# Fitting a helical minibinder to a Collinsella nucleotidyltransferase domain

The binder covers a surface built around one target helix, where exposed valine, leucine and isoleucine side chains lie among charged residues. It also reaches onto neighbouring strands and loops that carry several aspartates. The target is a polymerase beta nucleotidyltransferase domain-containing protein from Collinsella. All structures are computed, and every statement about binding is a prediction from a modelled interface, not a measurement.

Target sequence: MLSADELDCIRRVCLDHPYVRELYLFGSRARGTQRASSDYDFYARFDEDLMQTRVNHLKLIDELISALRQRVDLMRGEVWSSRDEGLKSEIERDGALVYDRDAQ

Starting binder sequence: QKLSVEEQEEYYRLLKNALEQLERYKKKLDSGDISRERIKDSIDAIEELAGIVKDVAGNEKFKKLLKKVTELLKKLKQ

The 78-residue binder meets the target through its first two helices and the loop between them. Each variant is made from the best design so far and compared with it.

## 1. R38H/K40A/S42A

Predicted binding is reduced. Binder Arg38, in helix 2, packs against target Phe26, Met75 and Leu87 and forms salt bridges with target Asp41 and Glu90. Histidine keeps some packing and hydrogen-bonds to target Asp84, but makes neither salt bridge. Binder residues 40 and 42 make little contact before or after, so the lost arginine is the likeliest cause.

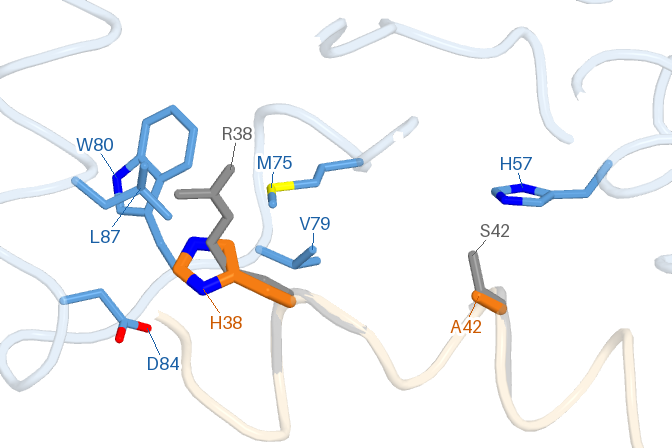
R38H and S42A near target His57, Met75, Asp84 and Leu87, with the old binder laid onto the new pose, old side chains gray, new ones orange and target residues blue. In every panel, a dashed line is a polar contact in that particular model; the text counts only contacts that most of the models share.

## 2. E10R/R38G/K40S

The modelled interaction gets weaker. In binder helix 1, Arg10 gains a salt bridge with target Glu63 and packs against Lys59. Binder Gly38, however, has no side chain to supply the former packing or charge pairs, which probably outweighs that gain. Binder position 40 remains without a steady partner.

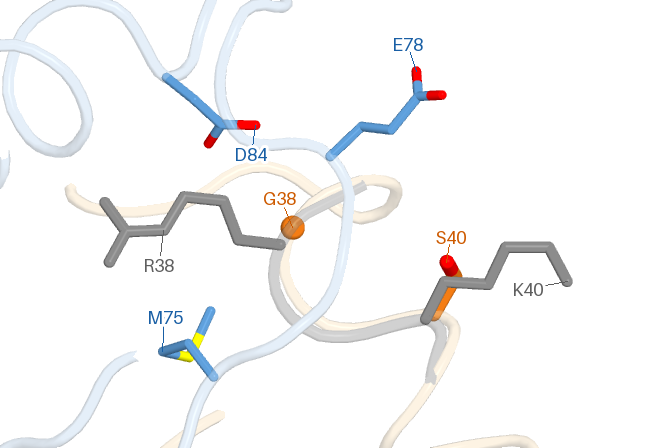
R38G and K40S near target Met75, Glu78 and Asp84, with the old binder laid onto the new pose.

## 3. D41Y/I46F/L49Y

Predicted affinity falls sharply. The three new aromatic rings in binder helix 2 keep the old partners: residue 41 meets target Arg76, residue 46 meets Leu58, and residue 49 meets Val55 and Leu58. Yet binder Tyr41 lacks the aspartate's hydrogen bond to the target Arg76 backbone, and binder Ala45 loses contact with target Leu58. The added bulk may keep the helix from sitting closely.

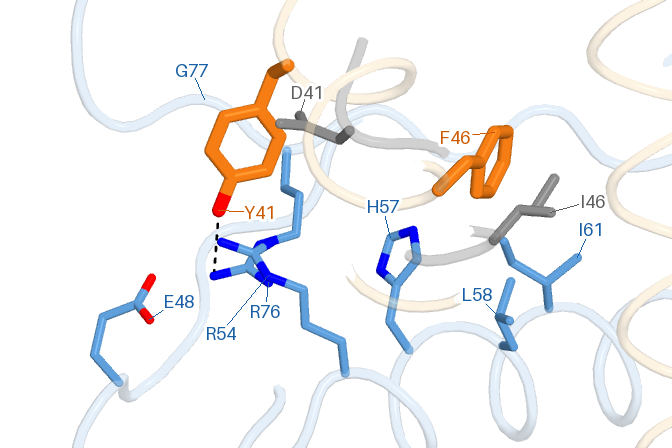
D41Y and I46F beside target His57, Leu58, Ile61 and Arg76.

## 4. R13Y/E37K/A45E

The modelled interface deteriorates greatly. Binder Tyr13 loses the arginine's salt bridge with target Asp62, and binder residue 37 shifts from target Asp84 to Arg83. Binder Ala45 nestles against target Arg54, His57 and Leu58. Glutamate there gains polar links to His57 and Arg76 but leaves Leu58, suggesting a site too tight for a larger side chain.

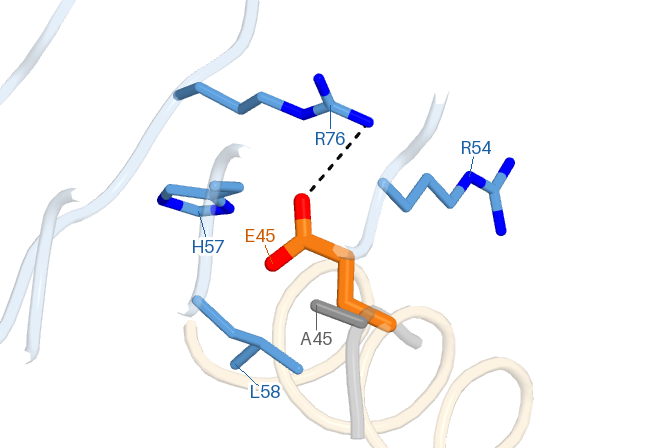
A45E among target Arg54, His57, Leu58 and Arg76.

## 5. S35N/R38Q/D44H

Here predicted binding is reduced. Asparagine in the binder loop gives up Ser35's hydrogen bond to target Asp84. Binder Gln38 is neutral and only grazes the residues around it, forming no salt bridge. Binder His44 adds packing against target Arg54, apparently too little to compensate.

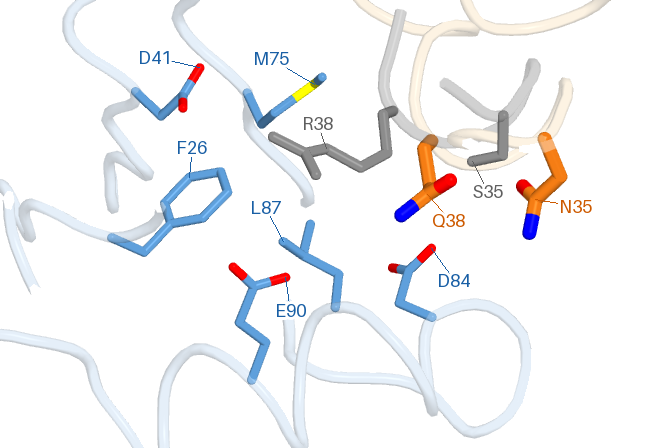
R38Q and S35N near target Phe26, Asp41, Met75, Asp84 and Glu90.

## 6. L14K/A45V/E48D

Predicted affinity drops steeply, and no reliable pose emerges, so the new contacts are unknown. Lysine puts a charge where binder Leu14 rests on target Leu58, Lys59 and Asp62. Valine adds branching at binder position 45. Aspartate shortens binder Glu48, which bonds to target Thr53 and Arg54. Crowding or lost hydrophobic contact could each be responsible.

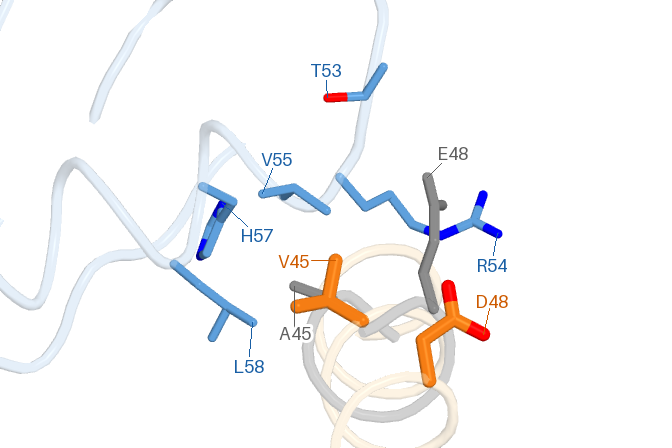
A45V and E48D with target Thr53, Arg54, Val55, His57 and Leu58.

## 7. R38K/K40N/E48K

Predicted binding is essentially unchanged. Binder Lys38 keeps the salt bridge with target Asp41 and the packing on Phe26, which suggests that a long, positive side chain is what this pocket needs. Binder Asn40 has no steady partner. Binder Lys48 loses the glutamate's polar bonds but still packs on target Arg54, while binder Asp44 takes up a salt bridge with that arginine and may cushion the loss.

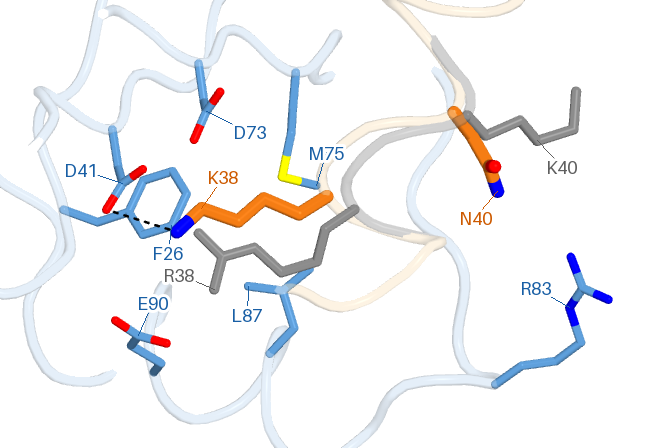
R38K and K40N near target Phe26, Asp41, Asp73, Met75 and Glu90.

## 8. R13G/E48Q/L49H

The result is a weaker modelled interaction. Binder Gly13 cannot pair with target Asp62, and glycine tends to destabilize helices. Binder Gln48 retains hydrogen bonds around target Thr53 and Arg54 but loses the salt bridge. The more polar binder His49 touches target Leu58 but no longer Val55. Each replacement gives something up, so the cause cannot be narrowed to one.

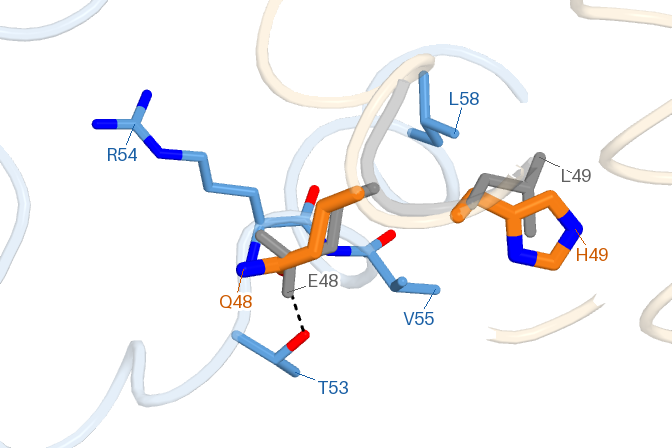
E48Q and L49H facing target Thr53, Arg54, Val55 and Leu58.

## 9. R38L/A45I/E48K

Predicted binding is severely reduced, and the binder cannot be placed with confidence. Lysine at binder position 48 is tolerated in variant 7, so suspicion falls on the other two replacements. Binder Leu38 has no charge to offer the target's carboxylates, and Ile45 is much bulkier than alanine. All three variants that enlarge binder position 45 fare far worse, though none tests it alone.

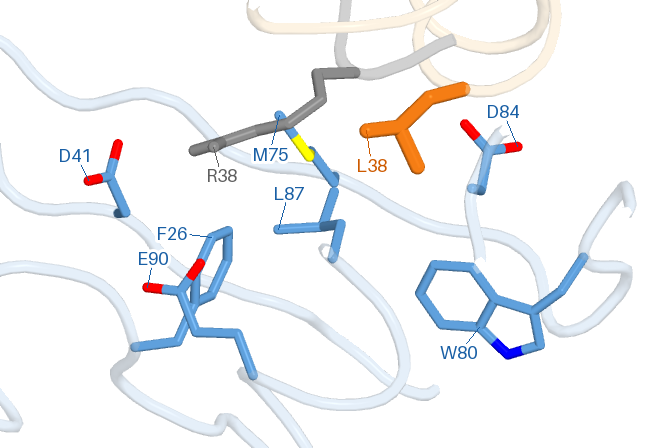
R38L with target Phe26, Asp41, Met75, Leu87 and Glu90.

## 10. D41P/S42R/E48R

The modelled interface deteriorates drastically, leaving no trustworthy pose to inspect. Proline at binder position 41 may kink helix 2 where it bonds to the target Arg76 backbone. Binder Arg42 brings bulk to a spot where serine just brushes target His57, Leu58, Ile61 and Leu74. Binder Arg48 would face the like charge of target Arg54.

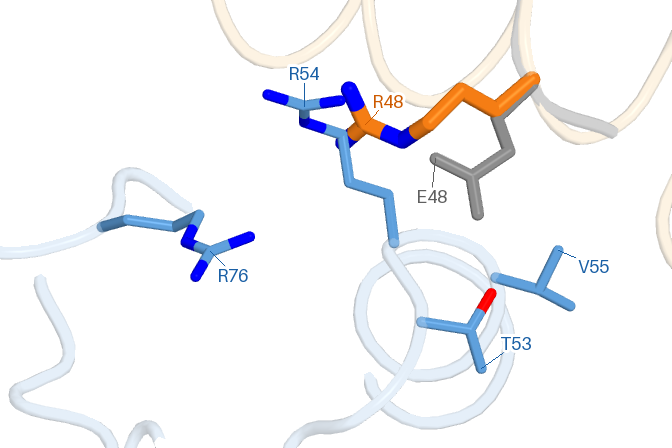
E48R near target Thr53, Arg54, Val55 and Arg76, with the variant laid onto the earlier design's pose.

## 11. Y25S/E37A/R38Q

Predicted affinity falls. Binder Ser25 loses the tyrosine's hydrogen bond to target Asp73, and binder Ala37 no longer rests on target Asp84. Binder Gln38 packs on target Asp84 and Leu87 without any salt bridge. Every variant lacking a firm positive charge at binder position 38 loses ground, so that replacement is again the main suspect.

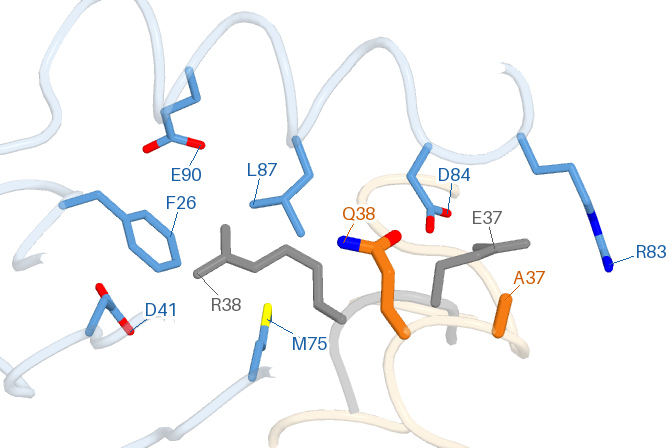
R38Q and E37A near target Asp41, Met75, Asp84, Leu87 and Glu90.

## 12. V5K/N17R/E48D

Predicted affinity rises, and this variant becomes the best design so far. In helix 1, binder Asn17 offers a hydrogen bond to target Asp62. Arginine makes this a salt bridge, packs on target Ile65 and hydrogen-bonds to Ser66. Its length and charge probably account for the gain.

Binder Lys5 makes no steady contact. Binder Asp48 loses the glutamate's hydrogen bonds but keeps the salt bridge with target Arg54, which binder Asp44 now joins. E48D alone is therefore unlikely to explain variant 6.

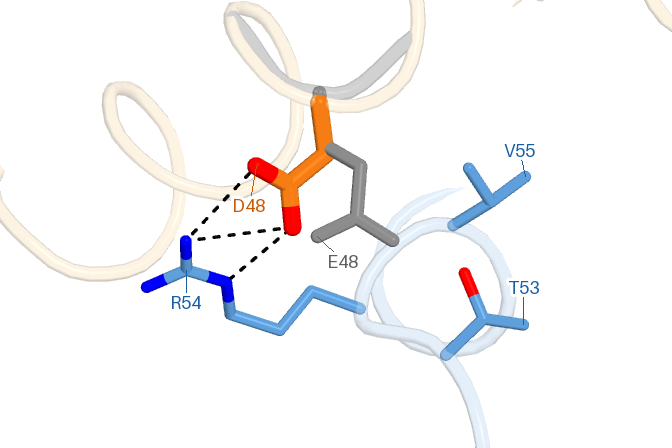
E48D beside target Thr53, Arg54 and Val55.

## 13. R13H/L14Y/D48E

The modelled interaction gets weaker. Binder His13 makes a hydrogen bond to target Asp62 in place of a salt bridge, and binder Tyr14 loses the leucine's packing on target Leu58. Binder Glu48 regains its hydrogen bonds to target Thr53 and the Arg54 backbone, though the salt bridge goes. The helix 1 losses seem the likelier cause, since they echo the other variants at positions 13 and 14.

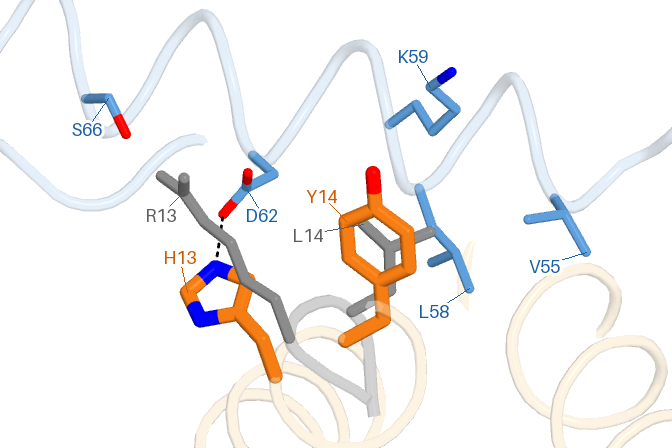
L14Y and R13H facing target Leu58, Lys59, Asp62 and Ser66.

## 14. Q21M/D41N/D48E

The modelled interface improves, and all three replacements are carried forward. Binder Gln21 hardly contacts the target at this stage, whereas methionine lays a flexible, nonpolar chain on target Leu58 and Ile61. Binder Asn41 gives up a salt bridge with target Arg83 but keeps the Arg76 backbone hydrogen bond and adds packing on His57.

Binder Glu48 again trades its salt bridge for hydrogen bonds, and also touches target Val55. Because D48E appears in variant 13 too, Met21 and Asn41 are the more plausible sources of the gain.

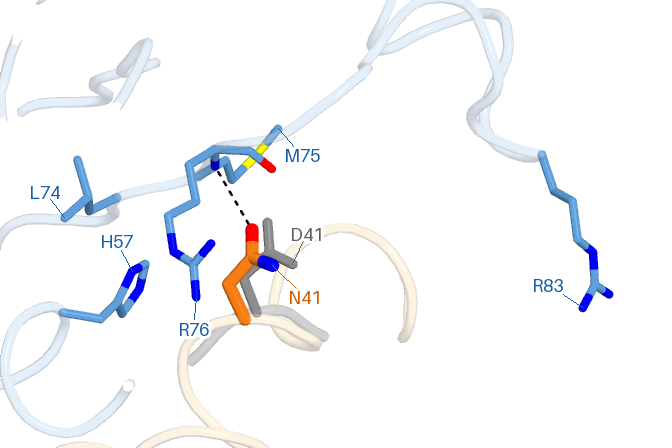
D41N beside target His57, Met75, Arg76 and Arg83.

## 15. S35T/E47D/L72M

Predicted binding stays about level, and the replacements are not kept. Binder Thr35 preserves the hydroxyl that bonds to target Asp84 and adds some packing, with no evident benefit. Binder residues 47 and 72, the latter in helix 3, have no steady target contact before or after.

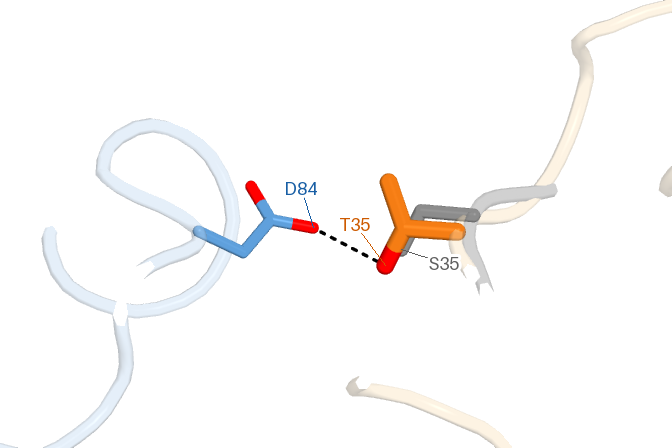
S35T next to target Asp84.

## 16. R17Q/D44R/I46M

Predicted affinity declines. Binder Gln17 still packs on target Ile65 but loses the salt bridge with Asp62, which fits a role for the arginine in variant 12. Binder Arg44 pairs with target Glu78 at the price of lying close to the positive Arg54. Binder Met46 keeps the contact with target Leu58, but binder Met21 loses it.

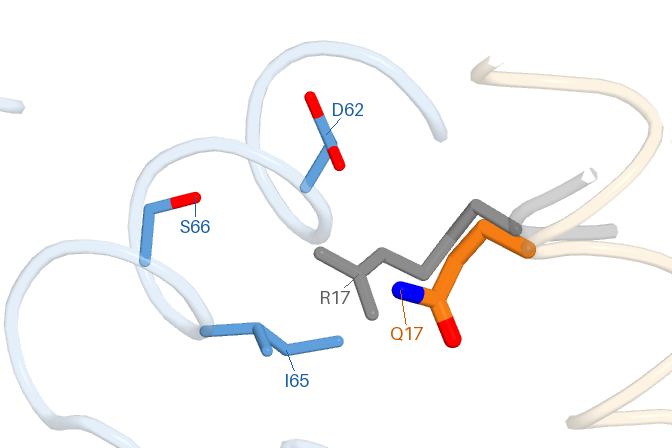
R17Q facing target Asp62, Ile65 and Ser66.

## 17. Q1N/D44E/L65A

The modelled interaction is about as strong as before, so the best design so far stands. Binder residues 1 and 65 have no steady target partners. Binder Glu44, like the aspartate, only skims target Arg54, so the longer acid finds nothing new.

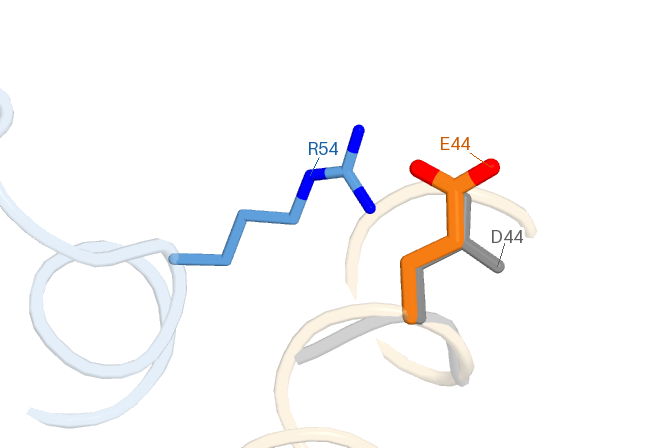
D44E near target Arg54.

## 18. I34M/E37A/L72M

Predicted binding is improved, and the replacements are kept. Binder Met34, in the loop, makes only faint contact with target Asp73. Binder Ala37 gives up the glutamate's salt bridge with target Arg83 and its packing on Arg83 and Asp84, while binder Ser42 gains a backbone hydrogen bond to target His57. Binder Met72 remains out of contact.

These contacts do not clearly explain the gain. A smaller residue 37 may let helix 2 settle, although E37A is also part of variant 11, where position 38 loses its charge.

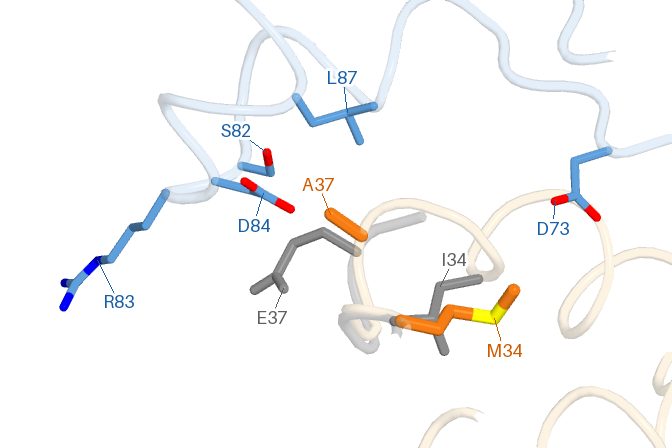
E37A and I34M near target Asp73, Ser82, Arg83, Asp84 and Leu87.

## The final design

Variant 18 is the best overall. Its predicted binding is far stronger than that of the start, and its interface is modelled with confidence. It carries V5K/N17R/Q21M/I34M/E37A/D41N/L72M, with position 48 back to glutamate.

Final binder sequence: QKLSKEEQEEYYRLLKRALEMLERYKKKLDSGDMSRARIKNSIDAIEELAGIVKDVAGNEKFKKLLKKVTEMLKKLKQ

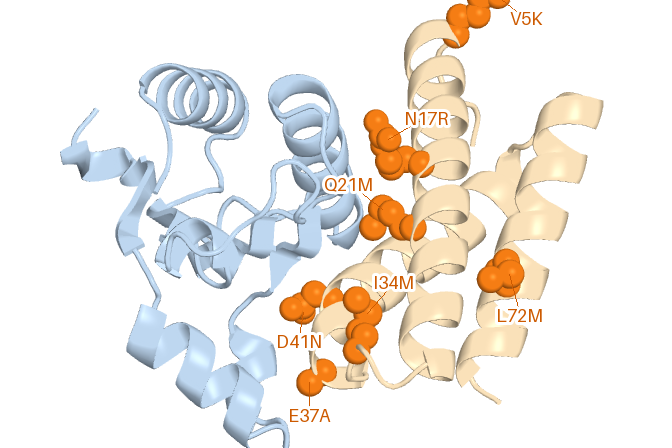
The whole final complex, with the target pale blue, the binder pale orange and side chains that differ from the start as orange spheres.

## What this target wants

Every variant combines replacements, so preferences at single positions are inferences. Along binder helix 1, the predictions favor arginines at 13 and 17, both paired with target Asp62. They also favor nonpolar, nonaromatic side chains around target Val55, Leu58 and Ile61: binder Leu14, Met21, Ile46 and Leu49. Binder Arg24 pairs with target Asp39 and Asp73, and binder Glu10 with target Lys59, but neither is tested alone, and Arg24 is never replaced.

In binder helix 2, the predictions favor arginine or lysine at 38 to reach target Asp41, a compact polar residue such as asparagine at 41 for the target Arg76 backbone, and small residues at 42 and 45 beside target His57. In the binder loop, serine or threonine at 35 serves target Asp84. Binder position 48 is more forgiving, accepting either acid and, in one setting, lysine.

The predictions argue against removing the positive charge at binder position 13, 17 or 38, enlarging Ala45, putting proline in helix 2, or crowding the target's hydrophobic patch with aromatic rings.